Changing a nanobody against a Strongyloides transthyretin-like protein

The target is a transthyretin-like family-containing protein from Strongyloides, possibly a single domain of it: MVKPFKICMIFIFIFSNVNGYLQGIKVEGRILCQNVPISDLEILLKDQDYFFDDTLQKGKTNKDGYFALSGKDYEFTKITPYIQLTWTCPKHYIKSHHDTMKFYVLENATIYYHEYLRYYFNFGDIDLYNVVNDLYQLPEKYV

The starting nanobody, numbered sequentially along its chain: DVQLQASGGGSVQAGGSLRLSCVASQNISYLIAMGWYRQVPGSQRERVALIYDGDTKYAGSVEGRFTISRDNAKNSIYLQMNNLKPEDSAVYYCRALWVGSYWGQGTQVTVSS

All structures and changes in binding described here are predictions, not measurements.

Trial 1 introduces Y52S in CDR2 and L97K in CDR3 of the starting design, our first incumbent, and predicted binding is essentially unchanged. Serine gives up the tyrosine's contacts with target H98 and L135. Lysine loses the leucine's contact with target L135 but forms a salt bridge to target D134. Gains and losses may cancel, and the incumbent stays.

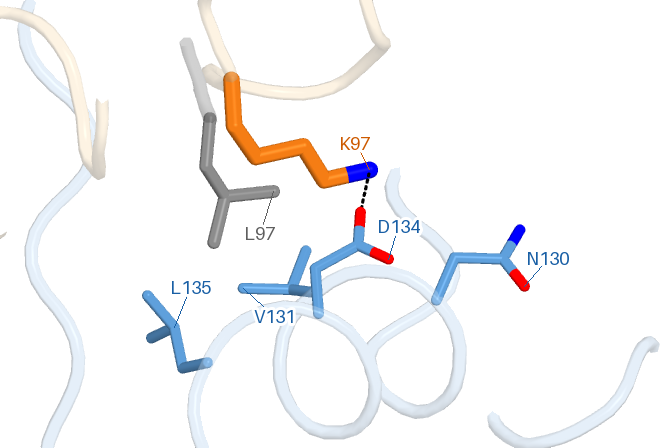
L97K beside target N130, V131, D134 and L135, with the old side chain gray, the new one orange and target residues blue. Each close-up shows one of several predicted models, with close polar atoms joined by dashes; the discussion ignores those that don't recur across predictions.

Trial 2 makes W98Y and G100R in CDR3, and binding would probably be improved. Tyrosine keeps the hydrogen bond to the backbone of target Y104 and the contacts with L106 and F123, while trading target F121 for F103 and Y104. The smaller ring may sit better in this aromatic patch. Arginine only grazes target D125, but we cannot divide the credit. Both changes enter the incumbent.

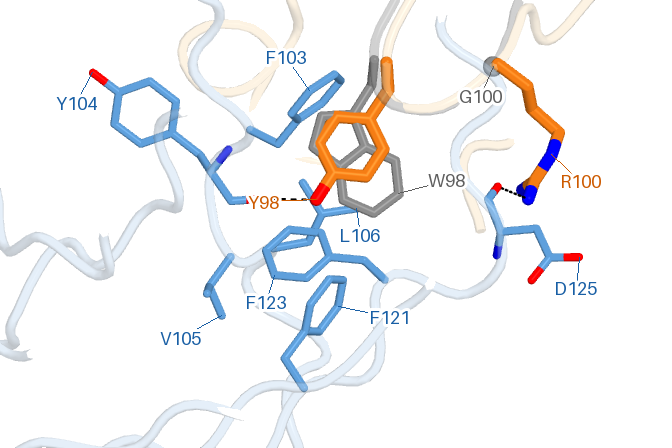
W98Y and G100R with target F103, Y104, L106, F121, F123 and D125.

Trial 3 tests L97I, and the predicted strength of binding grows. Isoleucine still rests against target D134 and L135 but leaves V131. Elsewhere, binder Y52 gains contact with target Y136, and binder Q26 recovers a hydrogen bond to the backbone of target E107. Branching nearer the backbone may settle the loop more favorably, an effect of shape rather than added local contact. I97 is carried forward.

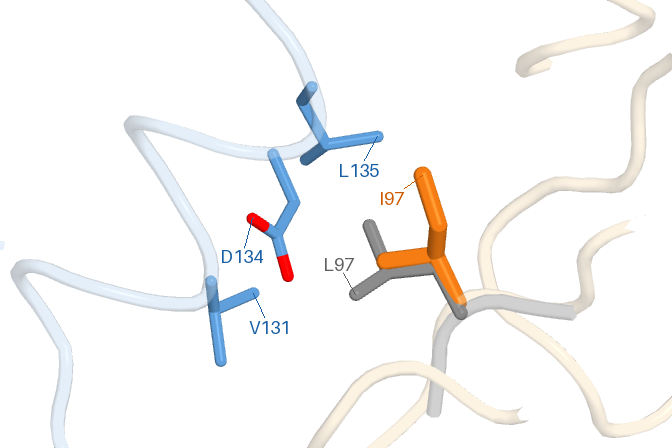
L97I with target V131, D134 and L135.

Trial 4 combines I97K and Y98W, which probably binds far worse than the incumbent. Lysine makes a salt bridge to target D134 and a hydrogen bond to the backbone of target N130, but binder R95 loses packing against D134. Tryptophan returns to target F121 at the expense of packing with F103 and Y104. The pair displaces residues from both earlier gains, and the new polar bonds evidently do not compensate. The incumbent stays.

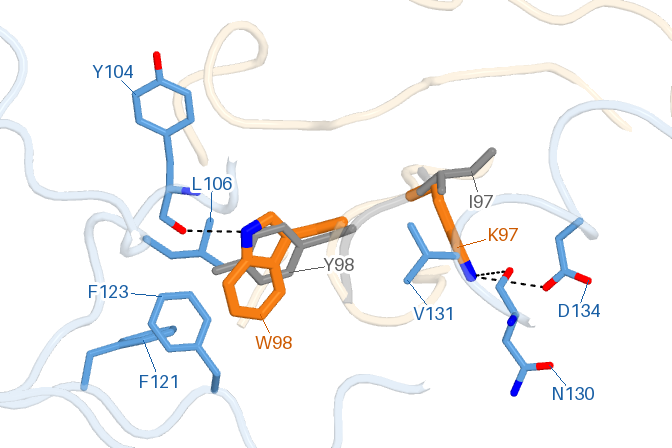
I97K and Y98W with target Y104, L106, F121, F123, N130, V131 and D134.

Trial 5 makes Y98A and S101G in CDR3, and together they reduce predicted binding. Alanine cannot cover the target's aromatic patch, and the hydrogen bond to the backbone of target Y104 goes too. Glycine lacks the hydroxyl that bonded to target D134. Either loss could matter, despite new hydrogen bonds from binder Y37 to target D134 and binder R100 to the backbone of target F123. Neither change is kept.

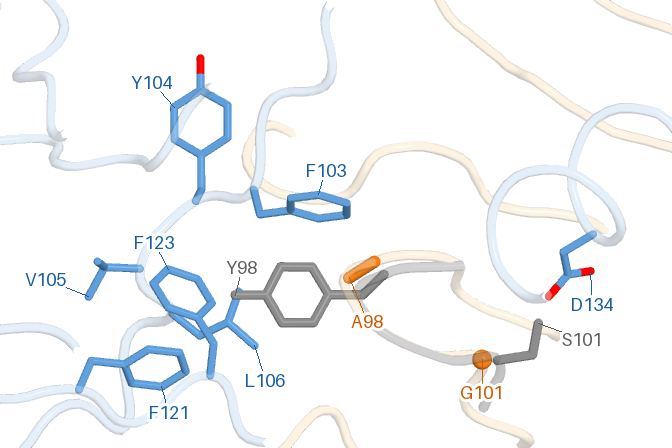
Y98A and S101G with target F103, Y104, L106, F121, F123 and D134.

Trial 6 brings in N27W in CDR1 and Y98R, and with both present the hold on the target is expected to loosen. Tryptophan touches and hydrogen-bonds to target E107, as asparagine did. Arginine preserves the bond to the backbone of target Y104 but retains packing only with L106. Losing the ring against the target's phenylalanines is the likelier cause, though it is not isolated. The incumbent stays.

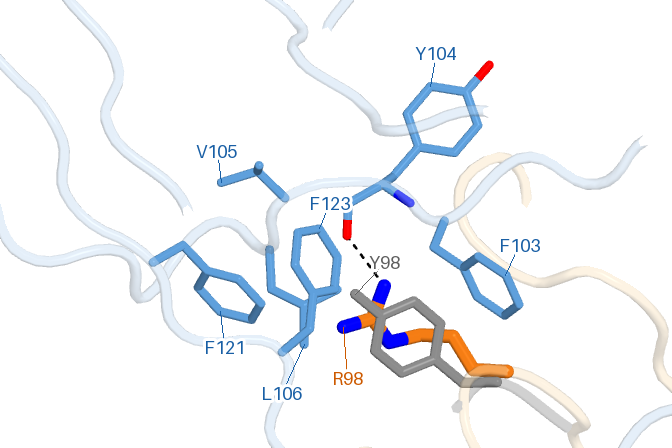
Y98R with target F103, Y104, L106, F121 and F123.

Trial 7 introduces L50I in CDR2, and modelled binding stays much the same. Both side chains merely brush target L135. The same swap that helped at binder position 97 probably has little to act on at this marginal contact, and L50 remains.

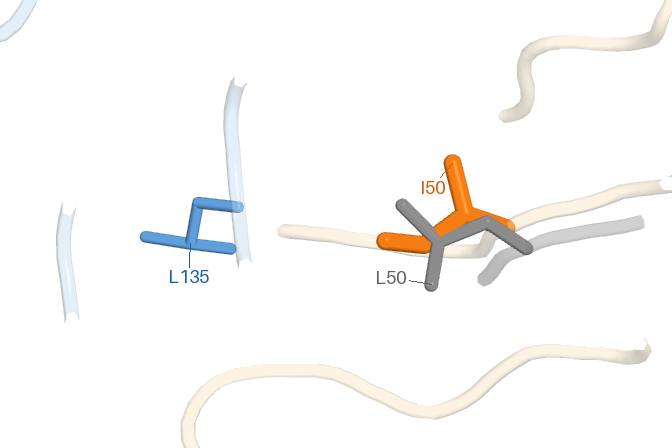
L50I beside target L135.

Trial 8 makes I32Y in CDR1 and Y52R, and binding would probably be severely compromised. Tyrosine keeps the isoleucine's contacts with target M101, F103 and L135 and adds a hydrogen bond to the backbone of K102. Arginine still hydrogen-bonds to target Y136 but no longer lies against it. The contacts do not explain so large a drop; crowding by the ring at binder position 32 is one possibility. Both changes are discarded.

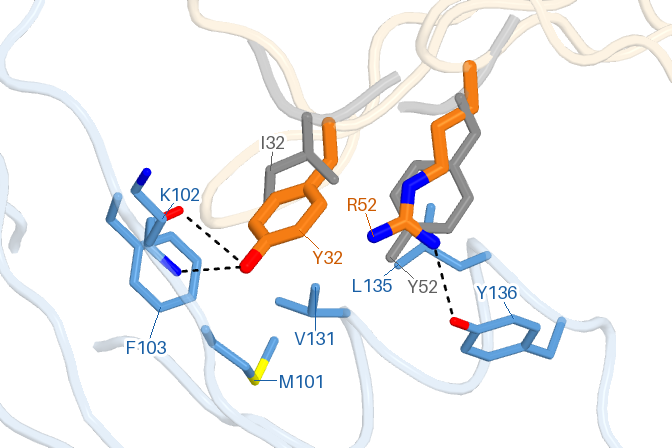
I32Y and Y52R with target M101, K102, F103, L135 and Y136.

Trial 9 tests I97V with S101V, and the predicted strength of binding shrinks. The shorter side chain at binder position 97 contacts target V131 instead of D134 and L135, and valine at 101 cannot replace the serine's hydrogen bond to D134. Binder I32 and R47 also lose contact with target L135. Together these suggest a poorer seat on the target's helix, so the incumbent stays.

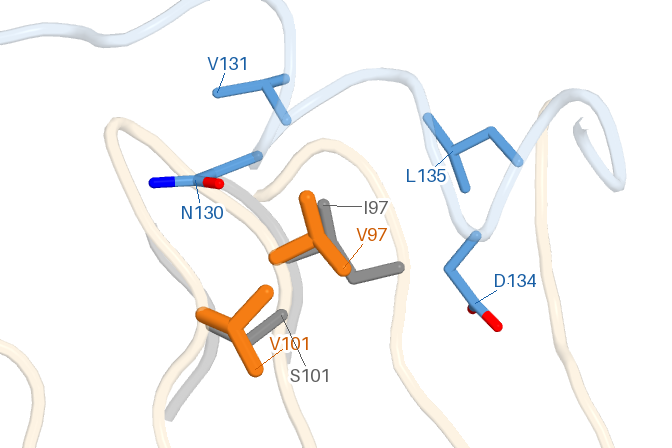
I97V and S101V with target N130, V131, D134 and L135.

Trial 10 combines L31F in CDR1 with Y52L, which probably binds as well as the incumbent. Binder L31 only skims target L106, and phenylalanine finds no lasting partner. Leucine at 52 stays against target Y136 but loses the hydrogen bond to it and the contact with L135. Those interactions appear dispensable, but neither change is adopted.

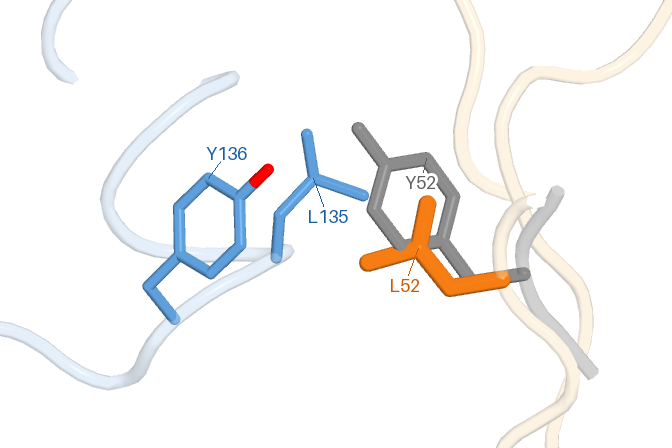
Y52L with target L135 and Y136.

Trial 11 makes Y30F in CDR1 and I32W, which sharply reduce predicted binding. Phenylalanine keeps the tyrosine's contacts with target T80, Y104, L106 and E107. Tryptophan reaches further than isoleucine, adding target W87, V131 and a hydrogen bond to the backbone of K102. Meanwhile binder R47 loses its bond to the backbone of target L135, and binder Y52 leaves target Y136. As in trial 8, a large ring at 32 may push the binder out of position, though neither trial isolates it. The incumbent stays.

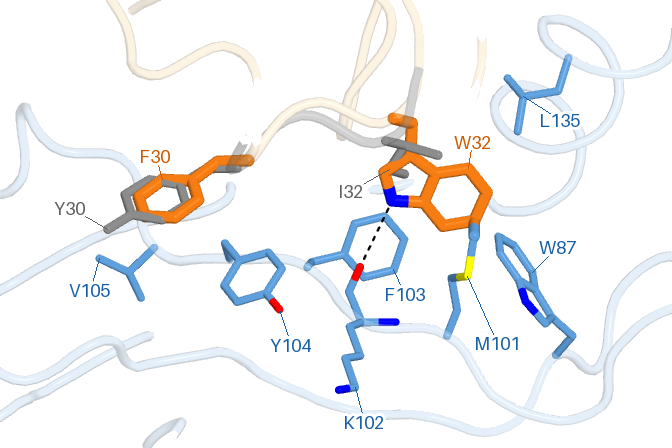
Y30F and I32W with target W87, M101, K102, F103, Y104 and L135.

Trial 12 brings in Y52E and Y98H, and the binder's grip is expected to hold. Glutamate makes only glancing contact with target L135 and Y136, again suggesting a tolerant position. Histidine keeps the bond to the backbone of target Y104 and, unlike arginine, touches F123 as well as L106. A small aromatic ring seems sufficient here, but with no gain the incumbent stays.

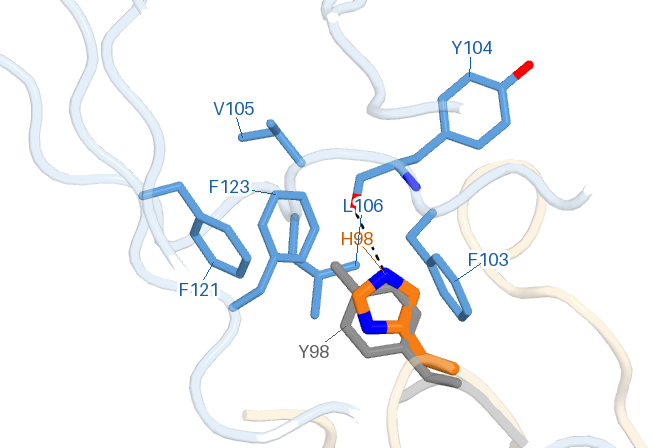
Y98H with target F103, Y104, L106, F121 and F123.

Trial 13 introduces Y98F alone, and computed binding is essentially unchanged. Phenylalanine loses the hydrogen bond to the backbone of target Y104 but keeps the tyrosine's packing and adds target F121. Binder V99 also gains contact with target F123. Nonpolar contact can apparently stand in for that bond. Y98 remains.

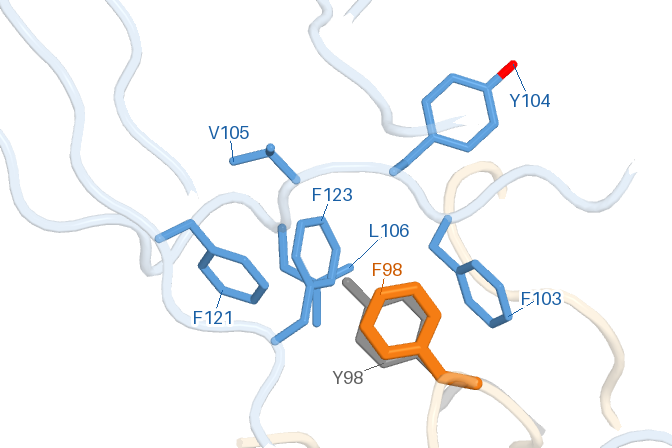
Y98F with target F103, Y104, L106, F121 and F123.

Trial 14 makes Y30H and L50Q, and binding would probably be unaffected. Histidine keeps only target Y104 among the tyrosine's partners, while glutamine lightly touches target D134 and L135. The broad contact of binder Y30 may thus contribute less than its extent suggests. Neither change is kept.

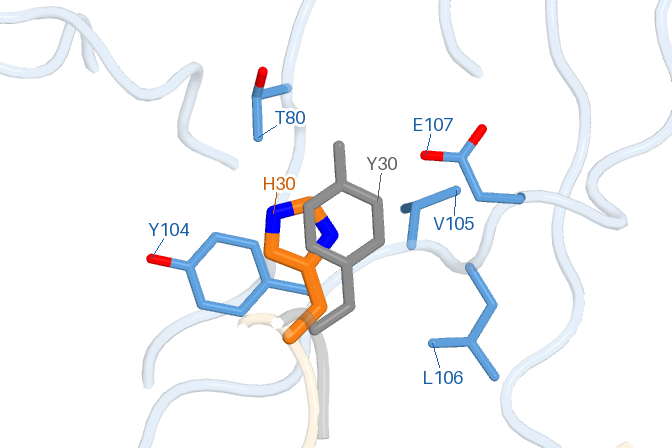
Y30H with target T80, Y104, L106 and E107.

Trial 15 tests I32N, and the predicted strength of binding persists. Asparagine leaves target M101 and L135, stays against F103 and hydrogen-bonds to the backbone of K102, perhaps offsetting the lost packing. Tyrosine and tryptophan also made this bond, so bulk looks like a better explanation for their trials than the bond itself. The incumbent stays.

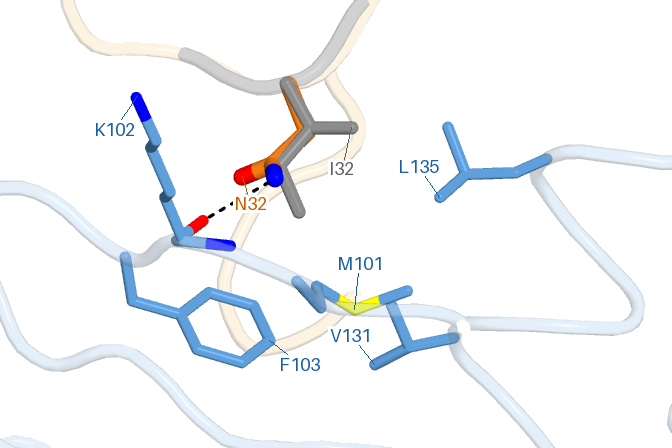
I32N with target M101, K102, F103 and L135.

The best design overall is the incumbent from trial 3, which carries L97I, W98Y and G100R and is predicted to bind far better than the start: DVQLQASGGGSVQAGGSLRLSCVASQNISYLIAMGWYRQVPGSQRERVALIYDGDTKYAGSVEGRFTISRDNAKNSIYLQMNNLKPEDSAVYYCRAIYVRSYWGQGTQVTVSS

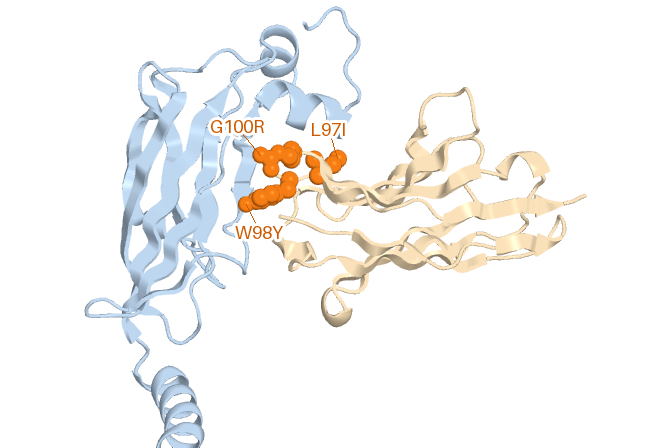
The final complex, with the target pale blue, the binder pale orange and side chains that differ from the start as orange spheres.

The predictions favor a binder whose CDR3 bridges the target's aromatic patch and the helix bearing D134 and L135. Binder position 98 is best served by a single aromatic ring near target L106 and F123: tyrosine, phenylalanine and histidine all serve, whereas designs with alanine, arginine or tryptophan fare worse. At binder position 97, isoleucine gives the only isolated gain, and designs with lysine or valine bring none. Binder S101 is worth keeping as a hydrogen-bond partner for target D134, although it was only replaced alongside other changes. Binder R95 against target D134, V99 against target F103 and I126, and R47 against the backbone of target L135 complete this region but are untested, and the separate value of R100 is unknown.

At binder position 32, beside target F103, the predictions favor a modest side chain, nonpolar or polar, and argue against large rings. Binder positions 30, 31, 50 and 52 appear more forgiving. Above all, avoid adding bulk or charge merely to collect contacts, since the predictions seem to reward fit more.